The target was a bacterial glyoxalase, or possibly a single domain of one.

Target sequence: MARSKQPIPSGFHTVTPYLTVRDAAAAIEFYKKALGAEEIMRMPTPDGKIGHAELKIGDSIIFLADEFPQMGNKSPQTLGGSTGGLYLYVEDVDKAFKRATDAGATVKMPVTDMFWGDRYGQVTDPFGHLWSLSTHVEDVSPEEMEKRSKEWAAQMAQQAQKKTA

The binder was an 85-residue miniprotein with three helices.

Starting design: SYLDNPYFWAIVRIGRRYLGDPSTPRELRRIVNRSFKELWRIMEKYHAKMNATASEREKRRLRREMFREDKRLLRRMLRELRRAQ

Predicted structure:
């Protein structure tokens, strides 16, 4: 039998995240609104939950399923947290962040220009997954990076002093 | 975890081909969804049995039994899809 001429199927990249949630049907609707996700397909279980689904976000695919703890698949809501997150580079982080929060994501870190050249913000979705949203807005040289990191550290120390003063 | 079950991934792969295509006829979609639901019932049955025993040898026996049922299901699914096309 001939080997495939396309080892990575069209639309996929080397890494594909697999997210687990409570209520994957609701999560699909949320990700459509919040992140501009496109549903590729879903496969229901006998009781009407989702055993497997595939969504496209930008140029990338993610997998999604309802939790089935008795078969070893648990959500952040069941675990009491998540050990990871997804970091998205998008064309316009201000629009993307507003879209996500308008759809119900919780602000964890408001969008701001970071000293490494990204405009960055972070949200937690209603299902307990962490999403970092970023637009690369500036290429920062190593010399400028060092200068800015020192200025940032001084600014944070001064802000902490004002809060406790 | 069922994510290491090769028959889960085989049926998901088939599902992507048919359910990811908006033009796929309704009958083919029904075969795919019915087969995935049957896979789920098999997995739930055997995971419940595996969780009920502390014996690693019995867990391995049950997993082999589960895979035999999964394999029969996959062959039936593929036959039904060929007939309906």
């Amino acid at each position: 039998m001939a080997r495939s001429k396309q080892p990575i199927p069209s639309g996929f990249h080397t890494v594909t995240p697999y997210l687990t949630v409570r209520d994957a049907a609701a999560a699909i609707e949320f990700y459509k609104k919040a992140l501009g996700a496109e549903e590729i397909m879903r496969m229901p279980t006998p009781d009407g939950k989702i055993g497997h689904a595939e969504l496209k976000i930008g140029d990338s695919i993610i997998f999604l399923a309802d939790e089935f703890p008795q078969m070893g698949n648990k959500s952040p809501q069941t675990l009491g947290g998540s050990t990871g997150g997804l970091y998205l580079y998008v064309e316009d982080v201000d629009k993307a962040f507003k879209r996500a929060t308008d759809a119900g994501a919780t602000v964890k870190m408001p969008v701001t220009d970071m000293f490494w050249g990204d405009r960055y913000g972070q949200v937690t979705d209603p299902f307990g997954h962490l999403w970092s949203l970023s637009t690369h807005v500036e290429d920062v040289s190593p010399e400028e990076m060092e200068k800015r990191s020192k200025e940032w550290a001084a600014q944070m120390a001064q802000q902490a002093q004002k809060k406790t003063a | 975890s069922y994510l290491d079950n090769p028959y889960f991934w085989a049926i998901v792969r088939i599902g992507r081909r048919y359910l990811g295509d908006p033009s796929t006829p309704r009958e083919l979609r029904r075969i795919v969804n019915r087969s995935f639901k049957e896979l789920w019932r098999i997995m739930e049955k055997y995971h419940a049995k595996m969780n009920a025993t502390a014996s690693e040898r019995e867990k391995r026996r049950l997993r082999r039994e589960m895979f035999r049922e999964d394999k029969r299901l996959l062959r039936r699914m593929l036959r039904e899809l060929r007939r309906a096309q």

The site on the target combined β-strands, bearing Tyr18, Met41, Met43, Pro44, Gly51, His52, Glu54 and Phe63, with loops bearing Phe12, Thr45, Pro46, Phe68 and the stretch from Gln70 to Asn73. The binder met this largely nonpolar surface with its N-terminal loop and first two helices. Each trial mutated the best binder so far, called the current lead. All structures and outcomes described here are model predictions, untested by experiment.

## Trial 1: Positions 9, 40 and 47

For W9L, W40N and H47F, the model expected binding to fall sharply. In the starting binder, Trp9 of helix 1 lay against the target's Tyr18 and Phe63. On helix 2, Trp40 spanned the target's Thr45, Pro46, Gly51, Phe68 and Met71, while His47 touched Met71. The variant could not be placed reliably. Giving up two broad indole rings was a plausible cause, although the mutations were not separated.

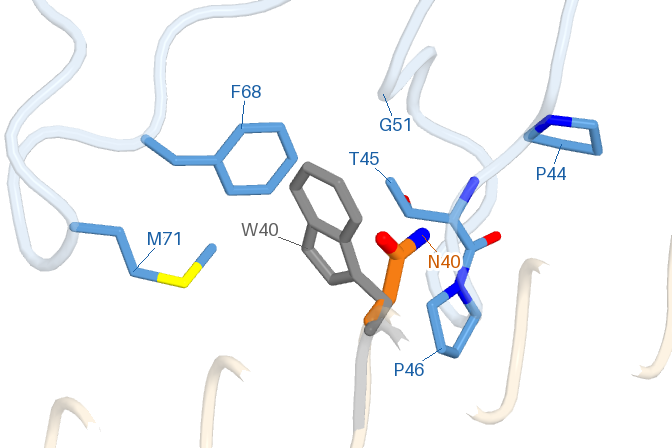
W40N laid onto the earlier design's pose near the target's Pro46, Phe68 and Met71, with the old side chain gray, the new one orange and target residues blue. Throughout, dashed lines are the polar contacts of just the one model drawn; the text goes by what most predictions agree on, which may be fewer bonds.

## Trial 2: Positions 8, 12 and 44

F8W, V12S and E44I likely disfavored complex formation. The binder's Phe8 had only grazed the target's Tyr18, Gly51 and His52, whereas Val12 rested on His52 and Glu44 on Met71. A bulkier ring might have crowded the strands, or serine might have left His52 poorly covered, but the variant's position was too uncertain to tell.

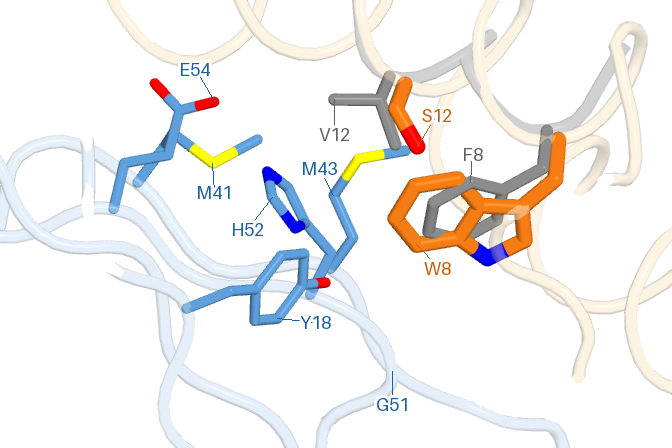
F8W and V12S near the target's Tyr18, Gly51 and His52.

## Trial 3: Positions 36 and 44

After F36M and E44A, the binder was predicted to hold the target far more loosely than the current lead did. Its Phe36, on helix 2, had covered the target's Met43, Pro44 and Gly51. Glycine leaves backbone exposed, a surface that a flat ring may suit better than flexible methionine. Alanine also shortened the side chain that had reached the target's Met71. No dependable binding arrangement emerged to check either idea.

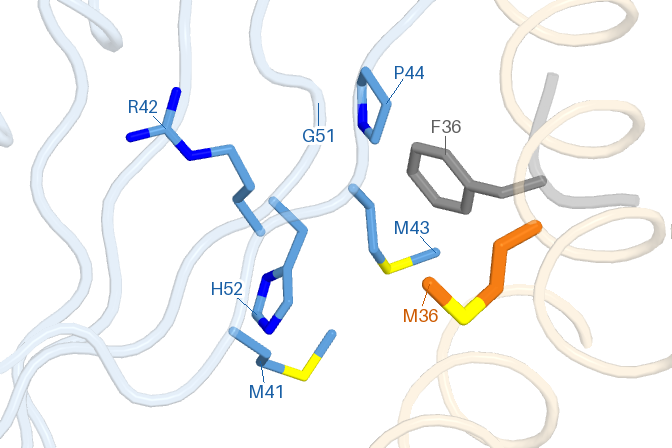
F36M beside the target's Met43, Pro44 and Gly51.

## Trial 4: Positions 47 and 77

With H47F and M77A, the model expected binding to rise substantially. The binder's Phe47 lay against the target's Met71, as histidine had, and a nonpolar ring is a natural partner for methionine's polarizable sulfur. Position 77, on helix 3, had no lasting target contact before or after. The ring exchange was thus the easier explanation, though an indirect effect of alanine remained possible. Both mutations were carried forward.

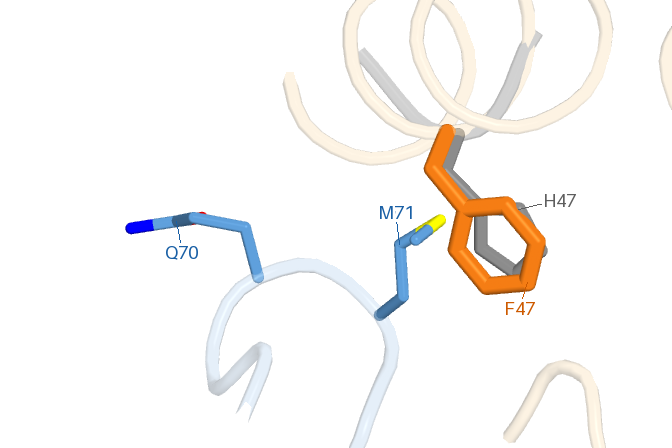
H47F beside the target's Gln70 and Met71.

## Trial 5: Positions 11 and 47

I11M and F47Y likely favored complex formation. The binder's Met11, like the isoleucine before it, merely brushed the target's Met43. Tyr47 kept an aromatic ring on the target's Met71 and added a hydroxyl without an evident partner. The contacts did not explain the gain, and the pair entered the current lead together.

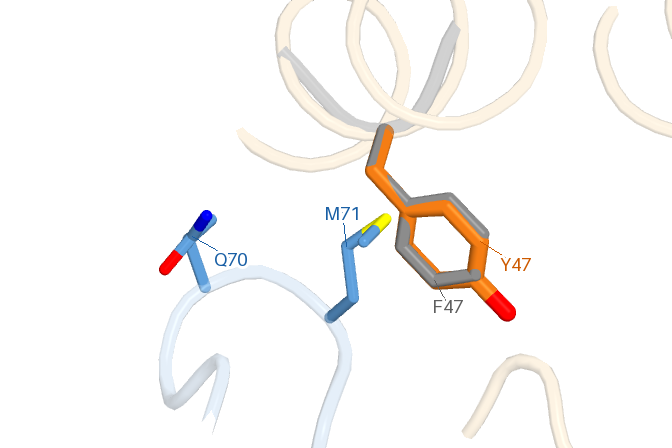
F47Y beside the target's Gln70 and Met71.

## Trial 6: Positions 8 and 40

F8Y and W40H left the binder with a much looser predicted hold than the current lead's. Its Tyr8 gained hydrogen bonds to the target's Tyr18 and the backbone of Gly51. His40 still touched the target's Thr45, Pro46 and Phe68, but lacked tryptophan's reach to Gly51 and Met71. The new hydrogen bonds, which compete with water, may have been poor compensation for that lost packing.

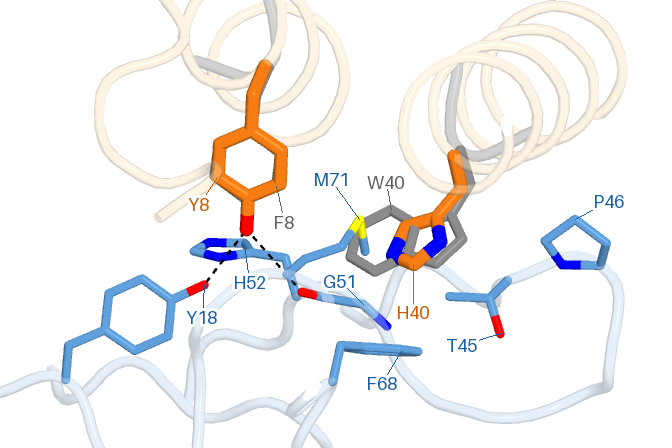
W40H and F8Y among the target's Tyr18, Pro46, Gly51, Phe68 and Met71.

## Trial 7: Positions 38, 47 and 78

For E38K, Y47F and L78R, the model expected binding to rise. The restored Phe47 still rested on the target's Met71, and the binder's Asn33 left the target's Pro44. Neither position 38 on helix 2 nor position 78 on helix 3 touched the target consistently, before or after. Added positive charge might have acted at a distance, but the contacts offered no explanation. All three mutations were kept.

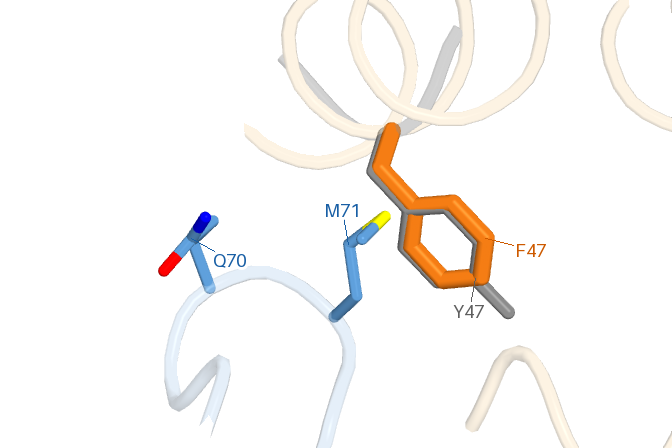
Y47F next to the target's Gln70 and Met71.

## Trial 8: Positions 16, 40 and 47

R16L, W40G and F47Y likely disfavored complex formation strongly. The binder's Arg16, on helix 1, had packed against the target's Phe12 and Glu54 and formed a salt bridge with the latter, which leucine cannot do. Glycine removed the whole Trp40 side chain and tends to destabilize helices. Either loss could have outweighed the modest ring change at 47, and no trustworthy placement was found.

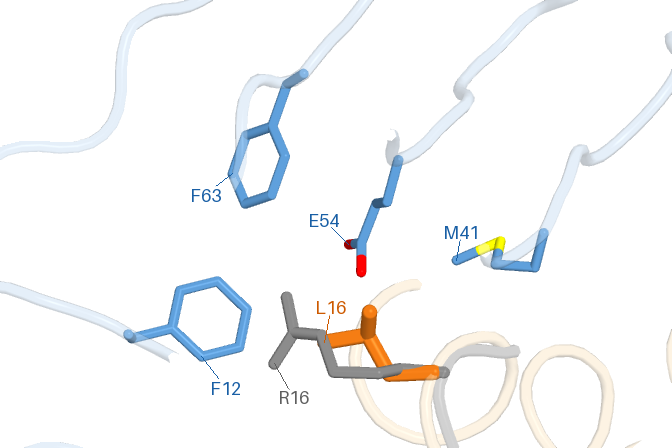
R16L laid onto the earlier design's pose near the target's Phe12 and Glu54.

## Trial 9: Positions 11 and 47

After M11F and F47Y, the binder was predicted to hold on about as tightly as the current lead. Its Phe11 still only skimmed the target's Met43, and Tyr47 stayed on Met71. Elsewhere, its Asn33 regained the target's Pro44 while its Leu19 lost Met41. Unless opposing effects canceled, both mutated positions had some latitude. The current lead was retained.

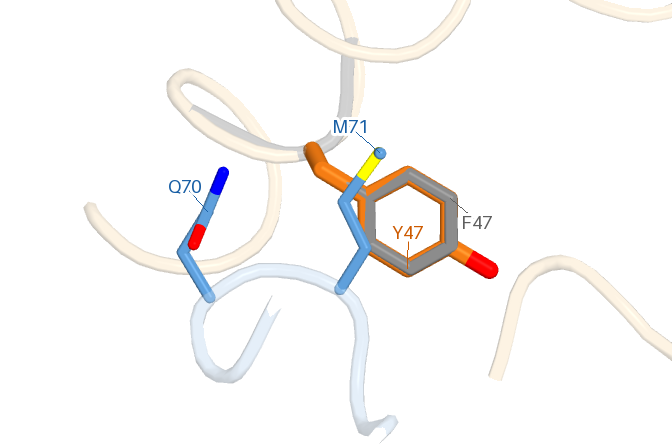
F47Y alongside the target's Gln70 and Met71.

## Trial 10: Positions 2 and 37

With Y2Q and K37W, the model expected binding to fall. The binder's Tyr2 had packed on the target's Met71 and Asn73, hydrogen-bonding to Asn73 and, backbone to backbone, to Met71. Gln2 kept only the Met71 packing, and the backbone bond passed to the binder's Ser1. Trp37 retained lysine's contacts with the target's Thr45 and Pro46, but traded packing on Pro44 for a hydrogen bond to its backbone. Weaker anchoring of the binder's N-terminus was one possible cause.

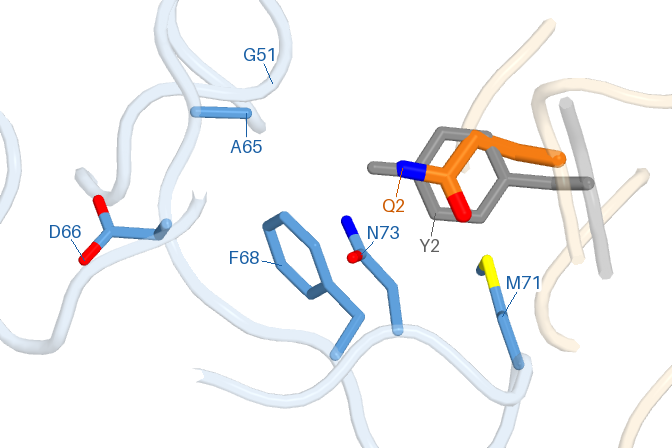
Y2Q near the target's Phe68, Met71 and Asn73.

## Trial 11: Positions 2 and 36

Y2I and F36L were likely very unfavorable for complex formation. The binder's Ile2 touched the target's Phe68 and Met71 and preserved the backbone hydrogen bond, but lost Asn73. Leu36 covered the target's Met43 and Pro44 without reaching Gly51. Both replacements were hydrophobic, suggesting that nonpolar character could not substitute for ring shape or a hydrogen-bonding group at one or both positions.

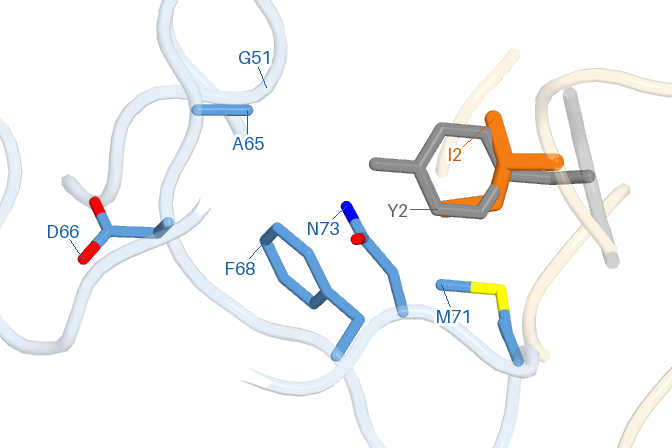
Y2I near the target's Phe68, Met71 and Asn73.

## Trial 12: Positions 15, 37 and 41

After G15V, K37N and R41Y, the modelled grip was looser than the current lead's. The binder's Val15 packed on the target's Met41 and Met43, which glycine had scarcely reached. Tyr41, like arginine, touched the target's Pro46, but Asn37 kept only Pro46 and lost Pro44 and Thr45. The binder's Tyr2 also left the target's Asn73, so the added bulk may have shifted the binder as a whole.

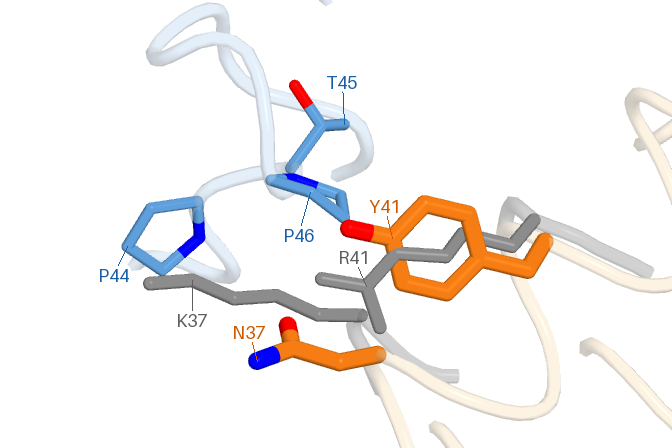
K37N and R41Y beside the target's Pro44, Thr45 and Pro46.

## Trial 13: Positions 16 and 47

For R16T and F47M, the model expected weaker binding. The binder's Thr16 touched and hydrogen-bonded to the target's Glu54, but gave up the salt bridge and the contact with Phe12. Met47 remained on the target's Met71. A short, neutral side chain probably replaced only part of what arginine supplied, though losing the ring at 47 may also have mattered.

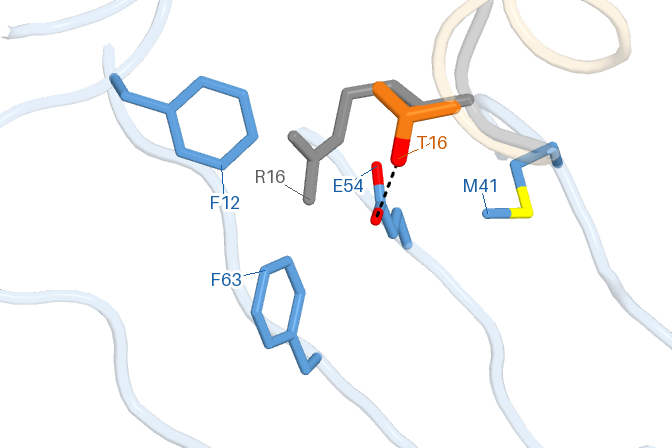
R16T near the target's Phe12 and Glu54.

## Trial 14: Positions 16, 47 and 51

R16L, F47L and N51D likely disfavored complex formation to a large degree. The binder's Leu16 kept the target's Phe12 but lost Glu54, and Leu47 still met Met71. Its Asn51 had hydrogen-bonded to the backbone of the target's Gln70, whereas aspartate, lacking the amide donor, made no persistent contact. Polar links were thus lost on both helices, a plausible reason for the decline.

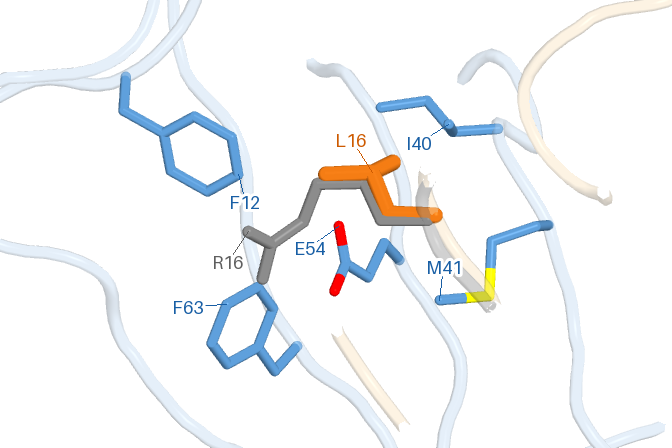
R16L near the target's Phe12 and Glu54.

## Trial 15: Positions 1 and 16

S1A and R16K gave a predicted hold far looser than that of the current lead. The binder's Lys16 preserved the salt bridge to the target's Glu54, but packed on Ile40 instead of Phe12 and Glu54. Ala1 lost serine's contact with the target's Gly72 and only brushed Met71. Keeping the charge did not suffice in this pair, perhaps because arginine's flat guanidinium fitted better, or because Ser1 also contributed.

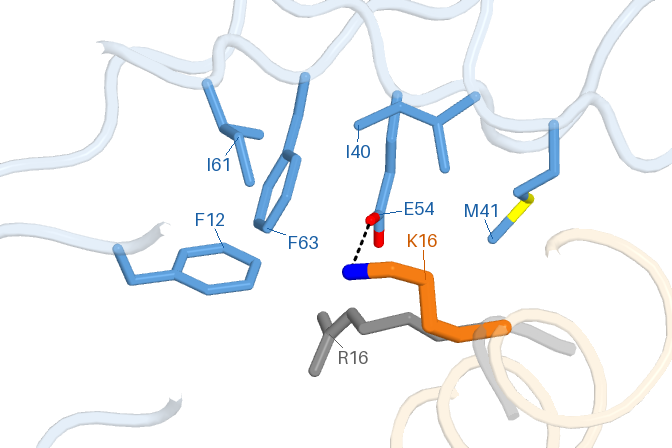
R16K among the target's Phe12, Ile40 and Glu54.

## Trial 16: Positions 8, 19 and 47

With F8L, L19V and F47L, the model expected a steep fall in binding. The binder's Leu8 lost even phenylalanine's light touch on the target, while Val19 and Leu47 kept the target's Met41 and Met71, respectively. Elsewhere, the binder's Ser1 left the target's Gly72, and its Tyr2 lost the backbone bond to Met71. Three smaller side chains may have loosened the overall fit.

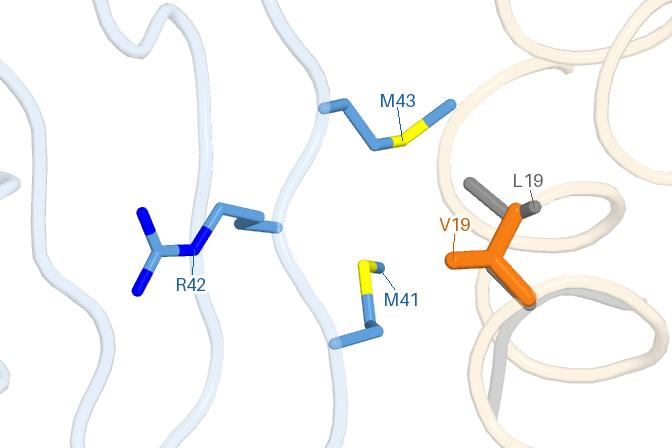
L19V beside the target's Met41, Arg42 and Met43.

## Trial 17: Positions 16 and 20

R16N and G20R likely disfavored complex formation. The binder's Asn16 kept only a hydrogen bond to the target's Glu54. One helical turn away, where glycine had just grazed the target's Ile40 and Met41, Arg20 packed on Phe12 and Ile40 and took over the Glu54 salt bridge. Similar partners reached from a different position apparently did not reproduce the original fit.

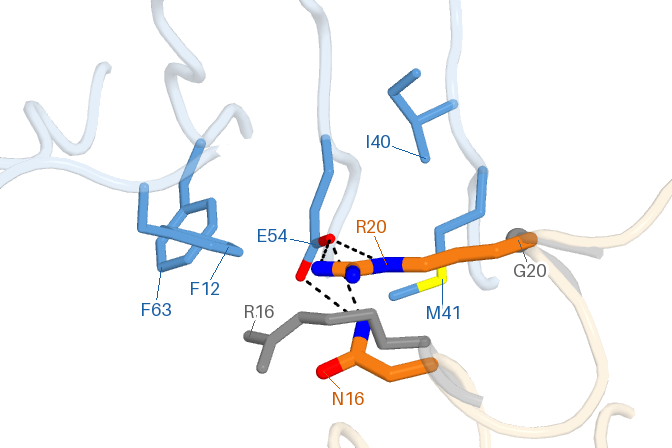
R16N and G20R near the target's Phe12, Ile40 and Glu54.

## The design and its target

The best design came from trial 7 and carried I11M, E38K, H47F, M77A and L78R. Its modelled interface was confident, and its predicted binding far exceeded that of the start.

Final design: SYLDNPYFWAMVRIGRRYLGDPSTPRELRRIVNRSFKKLWRIMEKYFAKMNATASEREKRRLRREMFREDKRLLRRARRELRRAQ

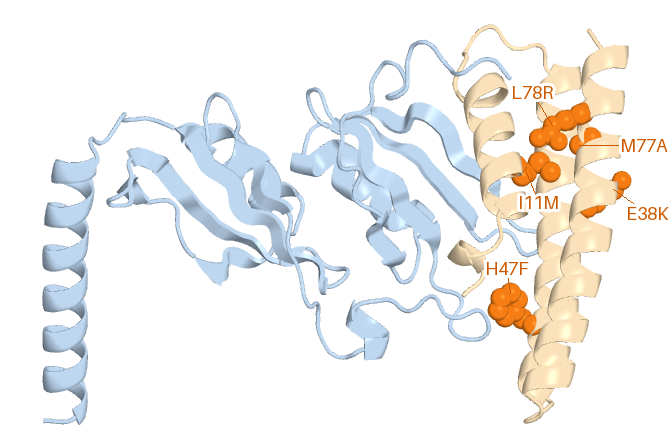
The whole final complex, with the target pale blue, the binder pale orange and side chains that differ from the start as orange spheres.

Because mutations always came in groups, preferences at single positions remained inferences. The predictions favored an aromatic framework on the binder: Trp9 on the target's Tyr18 and Phe63, Phe36 over Met43, Pro44 and Gly51, Trp40 between Pro46, Phe68 and Met71, and phenylalanine or tyrosine at 47 against Met71. Smaller nonpolar side chains, the binder's Val12 and Leu19, met the target's His52 and Met41.

Around this framework, the predictions favored the binder's Arg16 for both the charge of the target's Glu54 and the ring of Phe12. They also favored keeping the binder's Tyr2 at the target's Met71 and Asn73, its long Lys37 along Pro44 to Pro46, and its Asn51 amide at the Gln70 backbone. Binder position 11 appeared more permissive. The changes to avoid were shrinking the large rings, replacing or relocating Arg16, and giving up broad packing for an extra hydrogen bond.